Shaping a minibinder against a bacterial TetR-type protein

A tryptophan, the only one in its chain, sits on a helix of this target, a bacterial HTH TetR-type domain-containing protein, among a few greasy side chains and many charged ones. A 92-residue minibinder was modelled against that surface. All structures and changes in binding described here came from a computational model that judged predicted interfaces, and none was measured.

The target sequence: MARSKEFDENEVLLKAMRLFWEQGYEKTSLQDLVEHMGVHRRSLYDTFGDKHTLYLKTMEKYARITNAAIKTEVQRGRTALESIRLIFDYLIETNGDQPIGCFFVNSATELAYRDPEVSKLTSELFGNEEQLLTELIQQGQQAGDISPGLDPRLLASSLHATMLGIRVMRRTSTDKQKLHQIAEVSMEMLKPS

The starting binder: ESVRERLRRFLRESDDPDLRELLELLEEFEENEDDEEAAEELMERIRAIARRYLERARADGEDEERVEAFEFLLFEFATNYREAVEARRRRQ

Predicted complex (target, then binder):
């Protein structure tokens, strides 16, 4: 029967992700999910498992999307500095003007302290981001585009902390110009003297 | 770069015939966005072509990360449009 599958699993997973992103894990009820996803409660369980398993699946999908988007932005940069700026731009501009912040930063602050699976996923994403920044800075130092004076891992850690702060500020501020200014100031330490 | 600008860039960078047609529909949608009836019809055509592309791309074993990136961009684009329409209707 053509209707044996009532919904597109990828589409409804994205609807669940958006709801969790906007409301958080604990505040989102099973009834909220059923209504927002447009599926029967039994279909939700049969396809995705319980609320927690569904939440982890939304996190995993977000991580894949974010990793791919960041890689794409890096490839657009002609220099390491430009690539790092493009990562900042992506983090500031993603999801339009809605003040919902970053899904993974929101997840980490709500759940990571008491949920080992959430902690693992968030630690993996943030660690991958920091490692990518380290590699970009090393490349820029070798090319002469980034100051050679400091340990690239320490520089990457500093920039990554700023990126996390920006992701939090996106939940409390609509002033994207300020966020871009913060990124610019943070990148000054990379420039050759 | 907004969601819409990122979607447009993704579409322009592809030689796929469905994605090229989708780019043309996106441009037509932008020209007619203020006409709710025309915009709704164009959105349905965009969704139909996108679904066709996604099914073929997955069946052909294309890079899942790239496929998921497009799927997310389209989802966000459609979500932003729906929210804008609902907000306008509540004010009326």
């Amino acid at each position: 029967m053509a209707r044996s599958k009532e919904f597109d699993e990828n589409e409804v997973l994205l609807k669940a992700m958006r709801l969790f992103w906007e409301q958080g894990y604990e505040k989102t009820s099973l009834q909220d999910l059923v209504e927002h996803m447009g599926v029967h409660r039994r279909s939700l369980y049969d396809t995705f498992g319980d609320k927690h398993t569904l939440y982890l699946k939304t996190m995993e999908k977000y991580a894949r999307i974010t990793n791919a988007a960041i890689k794409t932005e890096v490839q657009r940069g002609r220099t390491a500095l430009e690539s790092i700026r493009l990562i900042f731009d992506y983090l500031i501009e993603t999801n339009g003007d809605q003040p919902i912040g970053c899904f993974f930063v929101n997840s980490a602050t709500e759940l990571a302290y008491r949920d080992p699976e959430v902690s693992k996923l968030t630690s993996e994403l943030f660690g991958n981001e920091e490692q990518l920044l380290t590699e970009l800075i090393q490349q820029g130092q070798q090319a002469g585009d980034i100051s050679p004076g400091l340990d690239p891992r320490l520089l990457a850690s500093s920039l990554h902390a700023t990126m996390l702060g920006i992701r939090v500020m996106r939940r409390t501020s609509t002033d994207k110009q300020k966020l871009h200014q913060i990124a610019e100031v943070s990148m000054e330490m990379l420039k050759p003297s | 770069e907004s969601v819409r600008e990122r979607l447009r860039r993704f579409l322009r960078e592809s030689d796929d015939p469905d994605l090229r047609e989708l780019l043309e529909l996106l441009e037509e949608f932008e020209e007619n966005e203020d006409d709710e009836e025309a915009a709704e019809e164009l959105m349905e055509r965009i969704r139909a072509i996108a679904r066709r592309y996604l099914e073929r791309a997955r069946a052909d074993g294309e890079d899942e990360e790239r496929v998921e990136a497009f799927e997310f961009l389209l989802f966000e684009f459609a979500t932003n449009y729906r929210e804008a329409v609902e907000a306008r209707r509540r004010r009326q």

The starting design laid its fourth helix across the target. Binder F72 touched the tryptophan, target W21, along with L14 and I65, while binder F75 lay against target L14, K15 and R18. Around them, binder glutamates paired with target R18, K61, R64 and K71. The binder's N-terminus and first helix reached a second patch, around target E73, R76 and Y90. Each candidate was made by applying a few replacements to the best binder so far, called the parent, and was compared with it.

The first candidate, E41→R/F72→Y, was about as likely to bind as the parent, by the model. Binder position 41, in the third helix, had no steady contact with either side chain. At 72, the tyrosine kept target I65, traded L14 and W21 for M17, and hydrogen-bonded to N95. The new polar contact may have offset the lost packing. The starting design remained the parent.

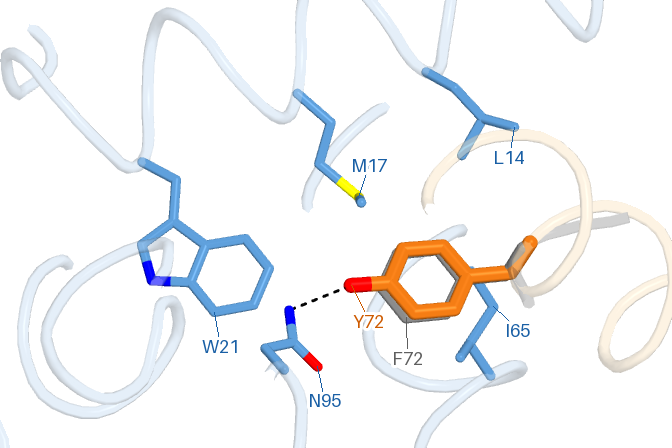
F72→Y near target L14, M17, W21, I65 and N95, with the old side chain gray, the new one orange and target residues blue. In every panel, a dashed line is a polar contact in that particular model; a bond that most other predictions lack is treated as absent in the text.

E1→M/E65→D left the predicted chance of binding essentially unchanged. Binder E1 had paired with target R76 while sitting near the like-charged E73. Methionine gave up both the attraction and the repulsion, and binder E13 took over the salt bridge to R76. The shorter D65 still reached target K71 and also touched A68. These looked like even trades, and neither replacement was kept.

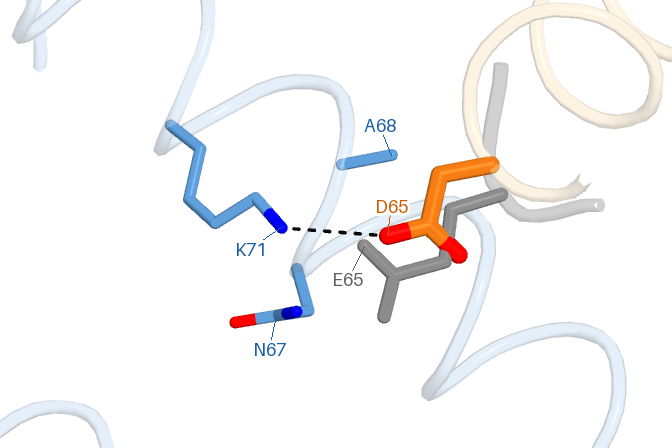
E65→D beside target N67, A68 and K71.

With V3→L/R9→Q/R51→K, the model judged binding less likely. Binder R9, in the first helix, had formed a salt bridge with target E73 and lain along R76, whereas the neutral glutamine merely grazed R76. Binder K51 lost the arginine's bridge to target D8, and L3 lost the valine's faint touch on the loop at target N95 and G96. The missing charge pairs were the likeliest cost, and the parent stayed.

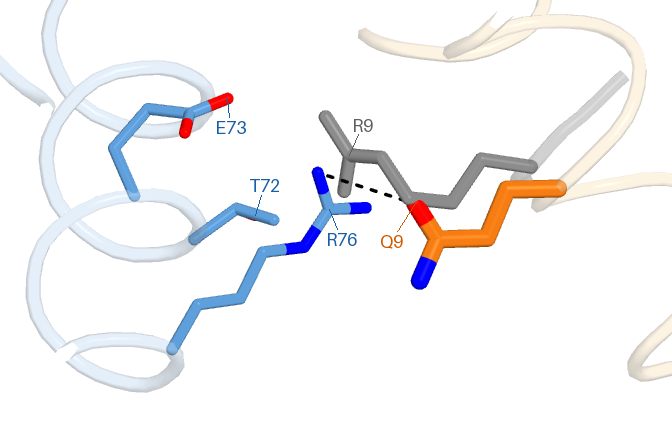
R9→Q beside target T72, E73 and R76.

E65→D/A69→Y/F72→Y was more likely to bind, by the model, and became the parent. Binder A69 had made no steady contact, but a tyrosine there reached target A68, A69 and T72. Small target side chains such as these leave room for a ring to lie close to the helix. Binder Y72 touched target I65 and hydrogen-bonded to Q98, and D65 kept the bridge to K71. The pose also shifted, letting binder E1 and V3 make backbone hydrogen bonds with target E93 and D97. Since D65 and Y72 had each appeared in a neutral candidate, Y69 was a plausible source of the gain, though it was never tested alone.

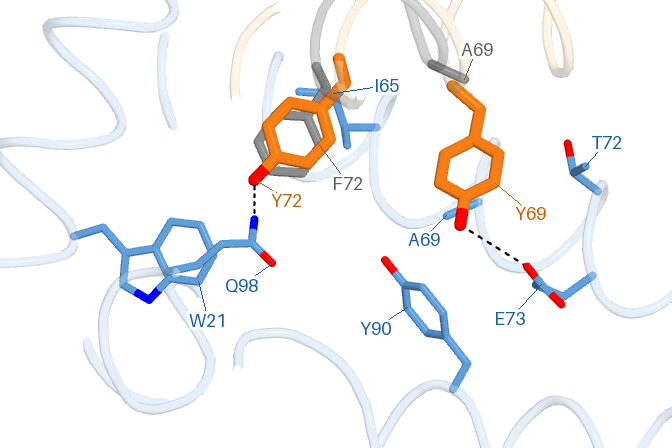
F72→Y and A69→Y among target W21, I65, A69, T72, E73, Y90 and Q98.

The predicted likelihood of binding fell with E1→K/E68→R/E83→R, and the candidate was dropped. All were reversals of charge. Binder E68 had bridged to target K61, and the arginine instead brought a positive charge next to target R64. Binder R83 likewise faced target R18, the glutamate's former partner, although it found a new one in E22. K1 retained only part of the backbone bonding to target E93. Placing cations against a basic stretch of the target probably hurt.

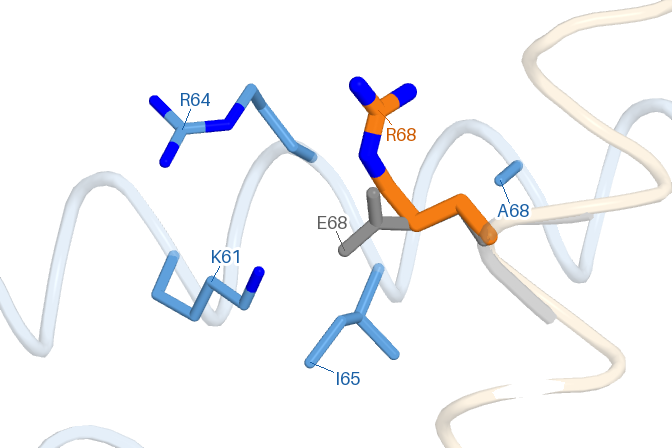
E68→R beside target K61, R64, I65 and A68.

E13→K/R66→I/E71→W came out less likely to bind in the model and was set aside. Binder K13 lost the salt bridge to target R76. W71 leaned on target N10 where the glutamate had hydrogen-bonded to it, and position 66 stayed peripheral with either residue. The pose moved, and the binder's N-terminus lost its hold on target D97 and its backbone pairing with E93. The added bulk apparently did not repay those polar contacts.

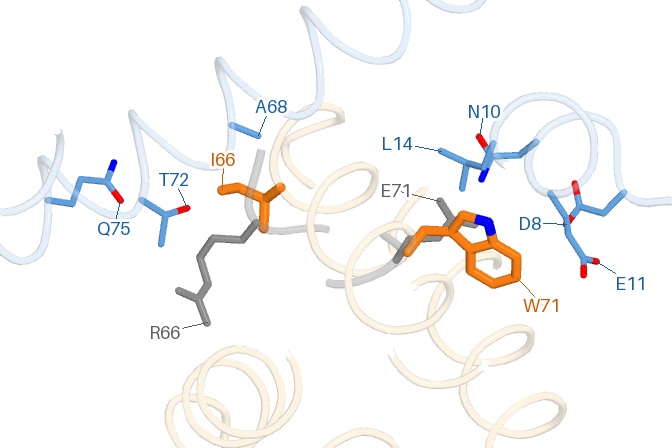
E71→W and R66→I with target D8, N10, E11, L14, A68, T72 and Q75.

For R6→L/R9→Y/E76→W, the model also put the chance of binding below the parent's. Binder W76 spread over target R18, W21, N95 and I100, which looked attractive, but it gave up the glutamate's salt bridge to R18. Y9 touched target R76 without pairing with E73, and L6 could not repeat the arginine's hydrogen bond to target Q98. Again the pose shifted and the N-terminal contacts loosened. Extra hydrophobic surface seemed a poor exchange for matched charges, and nothing was carried forward.

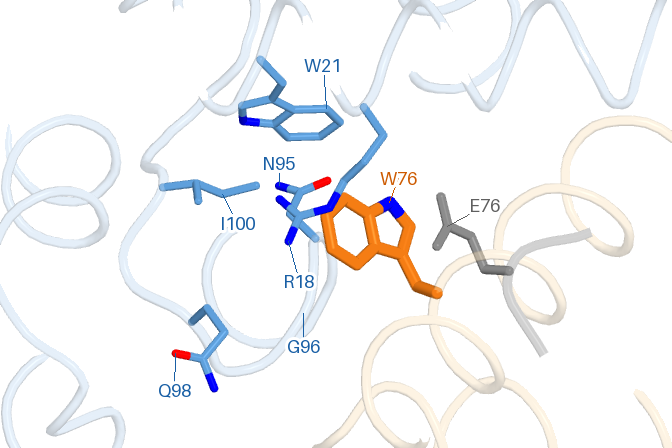
E76→W among target R18, W21, N95, G96, Q98 and I100.

E68→Q/F75→Y was far less likely to bind, by the model, so the parent held. Binder Q68 reduced the salt bridge with target K61 to a hydrogen bond and no longer rested on target R64, I65 and A68. Y75 touched the same target residues as the phenylalanine, E11, L14 and K15. Farther off, binder V3 let go of target D97 and Q98. These losses may have contributed, but they did not clearly account for so large a fall.

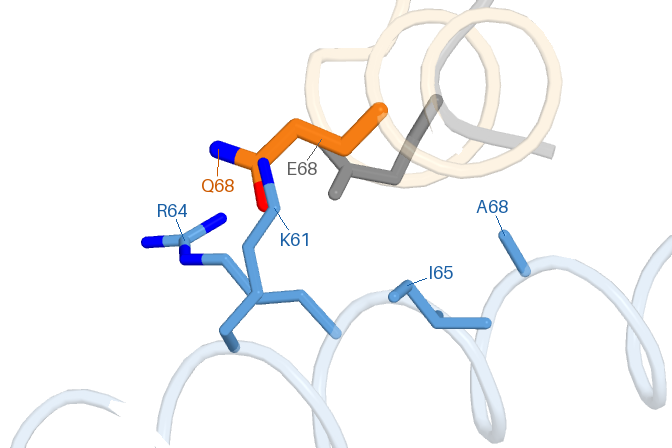
E68→Q beside target K61, R64, I65 and A68.

R66→K/E68→W lowered the modelled chance of binding and was not kept. Binder K66 lost what little contact the arginine had. W68 lay against target N10, K61 and R64 but made no salt bridge, and the binder's N-terminus again slipped from target D97. A large ring at 68 may have kept the fourth helix from seating as before.

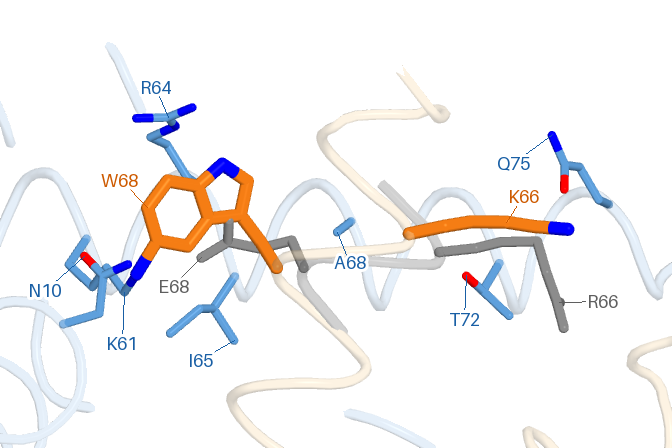
E68→W and R66→K with target N10, K61, R64, I65, A68, T72 and Q75.

E1→M/E68→A made a binder that the model found more likely to bind, and it took over as parent. Binder A68 touched only target R64, and M1 only brushed target E93 and N95, so both positions lost contacts. The visible gains lay elsewhere: binder E64, one helical turn from 68, now lay along target R64 and formed a salt bridge with it, and binder R6 moved onto target Y90. A small residue at 68 may have made room for the new pairing, which would fit the poorer results with longer replacements there. M1 had earlier been part of a neutral candidate, but the two effects were not separated here.

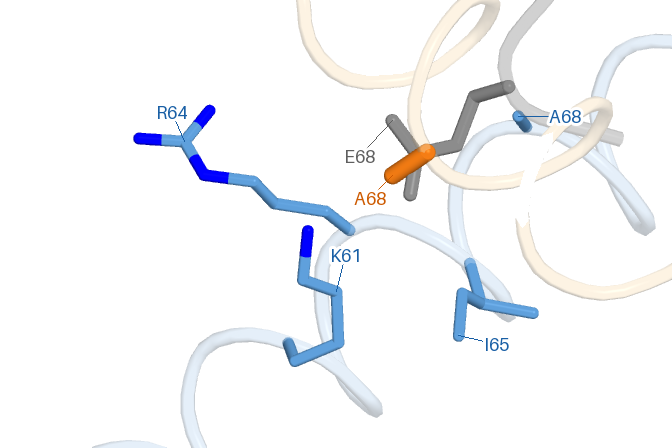
E68→A beside target K61, R64, I65 and A68.

After D65→K/Y69→D, binding was far less likely by the model, which could not place the binder with any confidence. There were therefore no new contacts to read. In the parent, which was retained, binder D65 had come to pair with target R64, and Y69 covered target A68 and A69. Presumably the lysine met a like charge, while the aspartate removed the ring and put a charge against nonpolar surface.

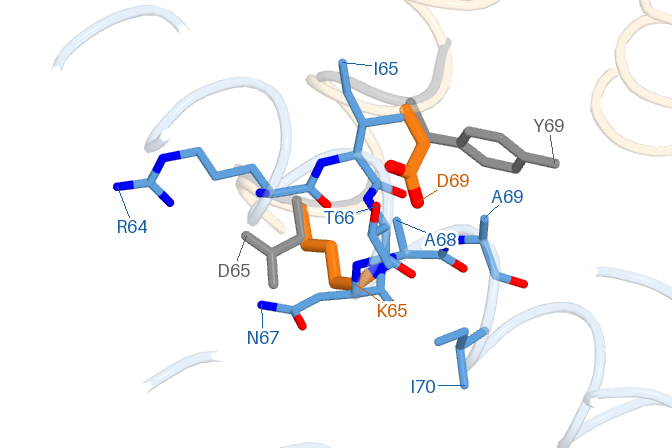
D65→K and Y69→D, laid onto the parent's pose, with target R64, I65, N67, A68 and A69.

S2→T/V3→I raised the predicted likelihood of binding, and both replacements passed into a new parent. Each added a single methyl group. Binder T2 skimmed target N95 and D97 as the serine had, and I3 kept the valine's backbone hydrogen bond to D97 and its contact with D97 and Q98. Elsewhere, binder M1 gained a backbone hydrogen bond to target N95, and binder R82 a salt bridge to target E11. A slightly snugger fit against the loop was possible, but the local contacts did not explain the gain.

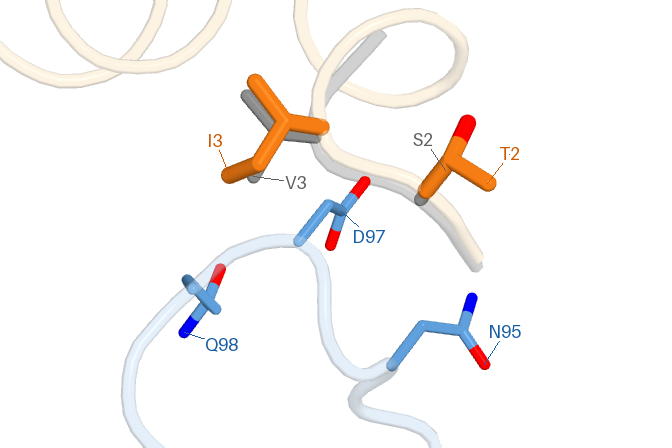
V3→I and S2→T beside target N95, D97 and Q98.

Y69→F/F75→Y, which took a hydroxyl off one ring and put one on another, was less likely to bind by the model and was discarded. Binder F69 covered target A68 and A69 just as the tyrosine had. Y75 kept target E11, L14 and K15 but lost R18, and binder N80 lost its hold on target D97. Both candidates carrying Y75 had fallen behind, hinting that this spot preferred a plain ring, though each had carried another replacement too.

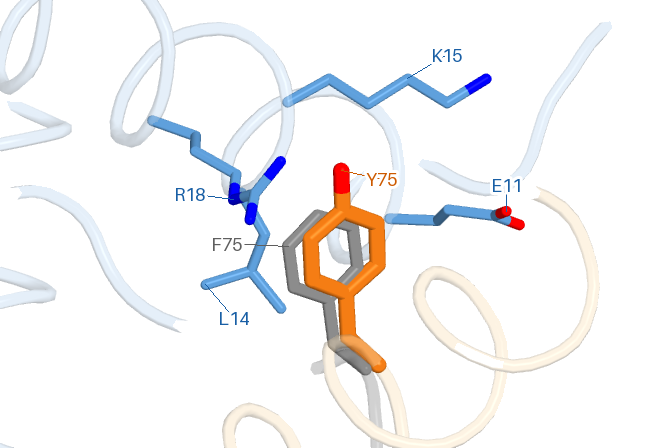
F75→Y beside target E11, L14, K15 and R18.

The model rated R9→E/E64→D less likely to bind than the parent, which stayed in place. Binder E9 switched partners, bridging to target R76 instead of E73. D64, one carbon shorter than the glutamate, made no steady contact, and binder A68 also came away from target R64. Charge alone seemed insufficient at 64, where the side chain also needed reach. At 9, every departure from arginine had lost the E73 bridge and accompanied a decline.

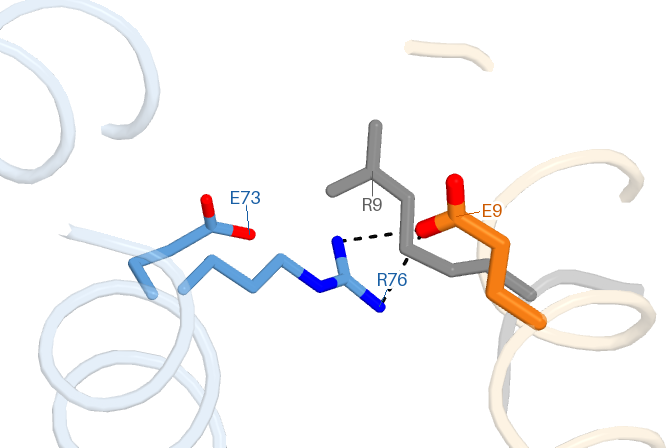
R9→E beside target E73 and R76.

With E64→Y/D65→I, the modelled prospect of binding dropped sharply, and the candidate was rejected. Binder Y64 still lay against target R64 and I65 against target A68, but neither could form the salt bridge that each acid had made with R64. Binder Y72 also left target W21, and binder R82 left E11. Stripping target R64 of its acidic partners was the most evident cause.

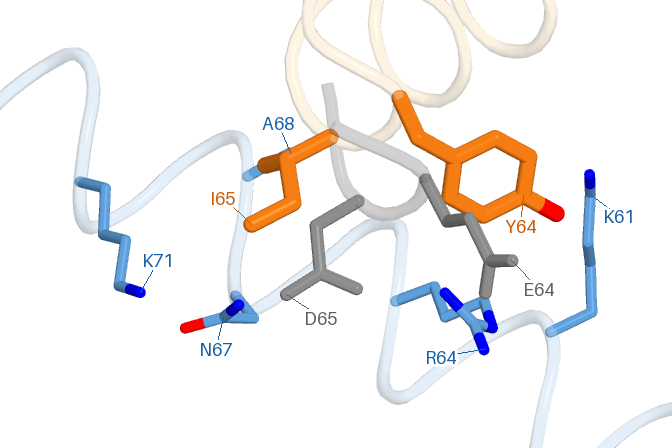
D65→I and E64→Y with target K61, R64, N67, A68 and K71.

R47→Y/E71→V proved far less likely to bind, by the model, and left the parent unchanged. Binder position 47 had no steady contact before or after, which directed suspicion to 71. Valine there still touched target N10 but could not pair with K61. Binder E64 and A68 also lost their packing against target R64, and Y72 against W21, suggesting that the bridge to K61 had helped to position the whole helix.

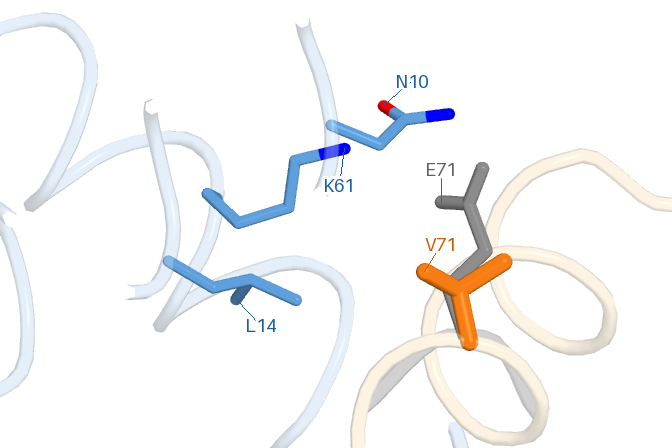
E71→V beside target N10, L14 and K61.

I3→V/E71→D reduced the chance of binding in the model and was not adopted. Binder D71 preserved the salt bridge with target K61 but no longer touched N10, and keeping the charge may explain why the fall was milder than with valine at 71. V3 made the same loop contacts as the isoleucine. However, the links from binder M1 to target N95 and from binder R82 to target E11, which had arrived with T2 and I3, disappeared. Either shortening could have been responsible.

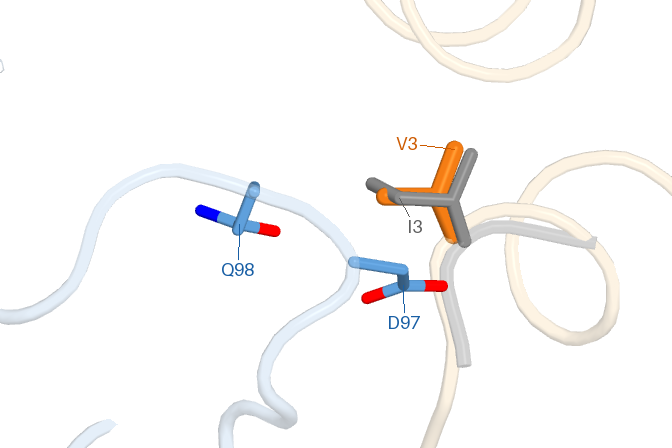
I3→V beside target D97 and Q98.

E64→Q/A68→Y was much less likely to bind, by the model, and the parent stood. Binder Q64, similar in length to glutamate but uncharged, made no steady contact. Y68 lay against target R64 and hydrogen-bonded to it, yet binder D65 lost its bridge to that arginine and Y69 came off target A68. The ring may have crowded out its neighbours, leaving a hydrogen bond where charge pairs had been.

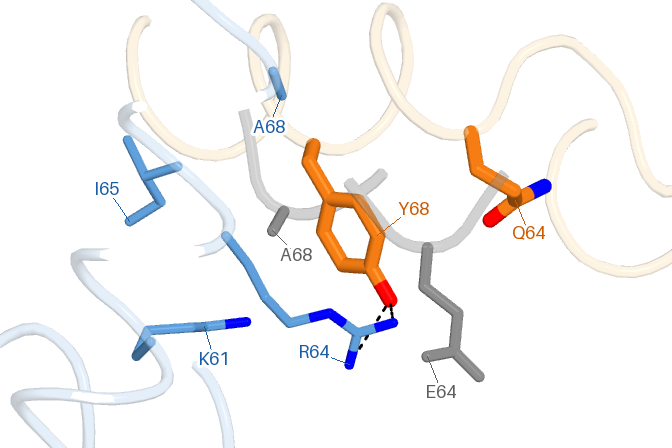
A68→Y and E64→Q with target K61, R64, I65 and A68.

The best design overall was the parent formed by S2→T/V3→I. Relative to the start it carried E1→M/S2→T/V3→I/E65→D/E68→A/A69→Y/F72→Y. By the model it was far more likely to bind than the starting design, and its predicted interface was confident.

Its sequence: MTIRERLRRFLRESDDPDLRELLELLEEFEENEDDEEAAEELMERIRAIARRYLERARADGEDEDRVAYFEYLLFEFATNYREAVEARRRRQ

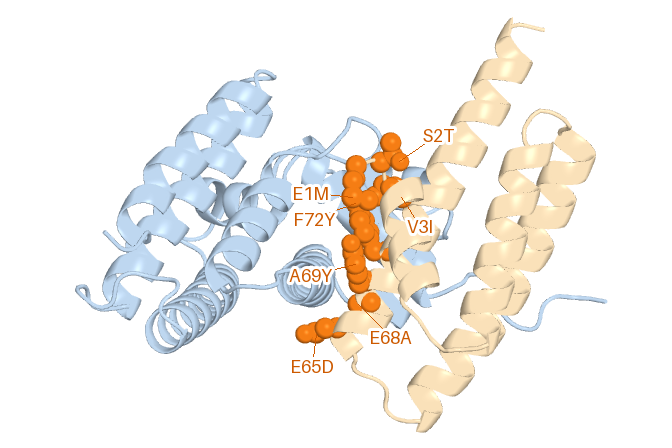
The whole final complex, with the target pale blue, the binder pale orange and the side chains that differ from the start as orange spheres.

For this target, the predictions favored a helix with aromatic rings at its centre and acids along its flanks. Binder Y69 covered target A68 and A69, Y72 met target M17, W21 and I65, and F75 lay against target L14 and the neighbouring E11, K15 and R18. Among the acids, binder E64 and D65 paired with target R64, E71 with K61, and E76 and E83 with R18. Glutamate's length appeared useful at 64 and 71, and a small alanine suited 68. At the second patch, the favored design set binder R6 and R9 against target E73 and binder E13 against R76, while its N-terminus, with isoleucine at 3, made backbone hydrogen bonds to the target loop from E93 to D97.

Because replacements always came in groups, each single preference remained an inference. Taken together, the predictions argued against cations facing target R18 or R64, against trading salt bridges for hydrophobic bulk, against large side chains at binder position 68 and, more tentatively, against a hydroxyl on the ring at binder position 75.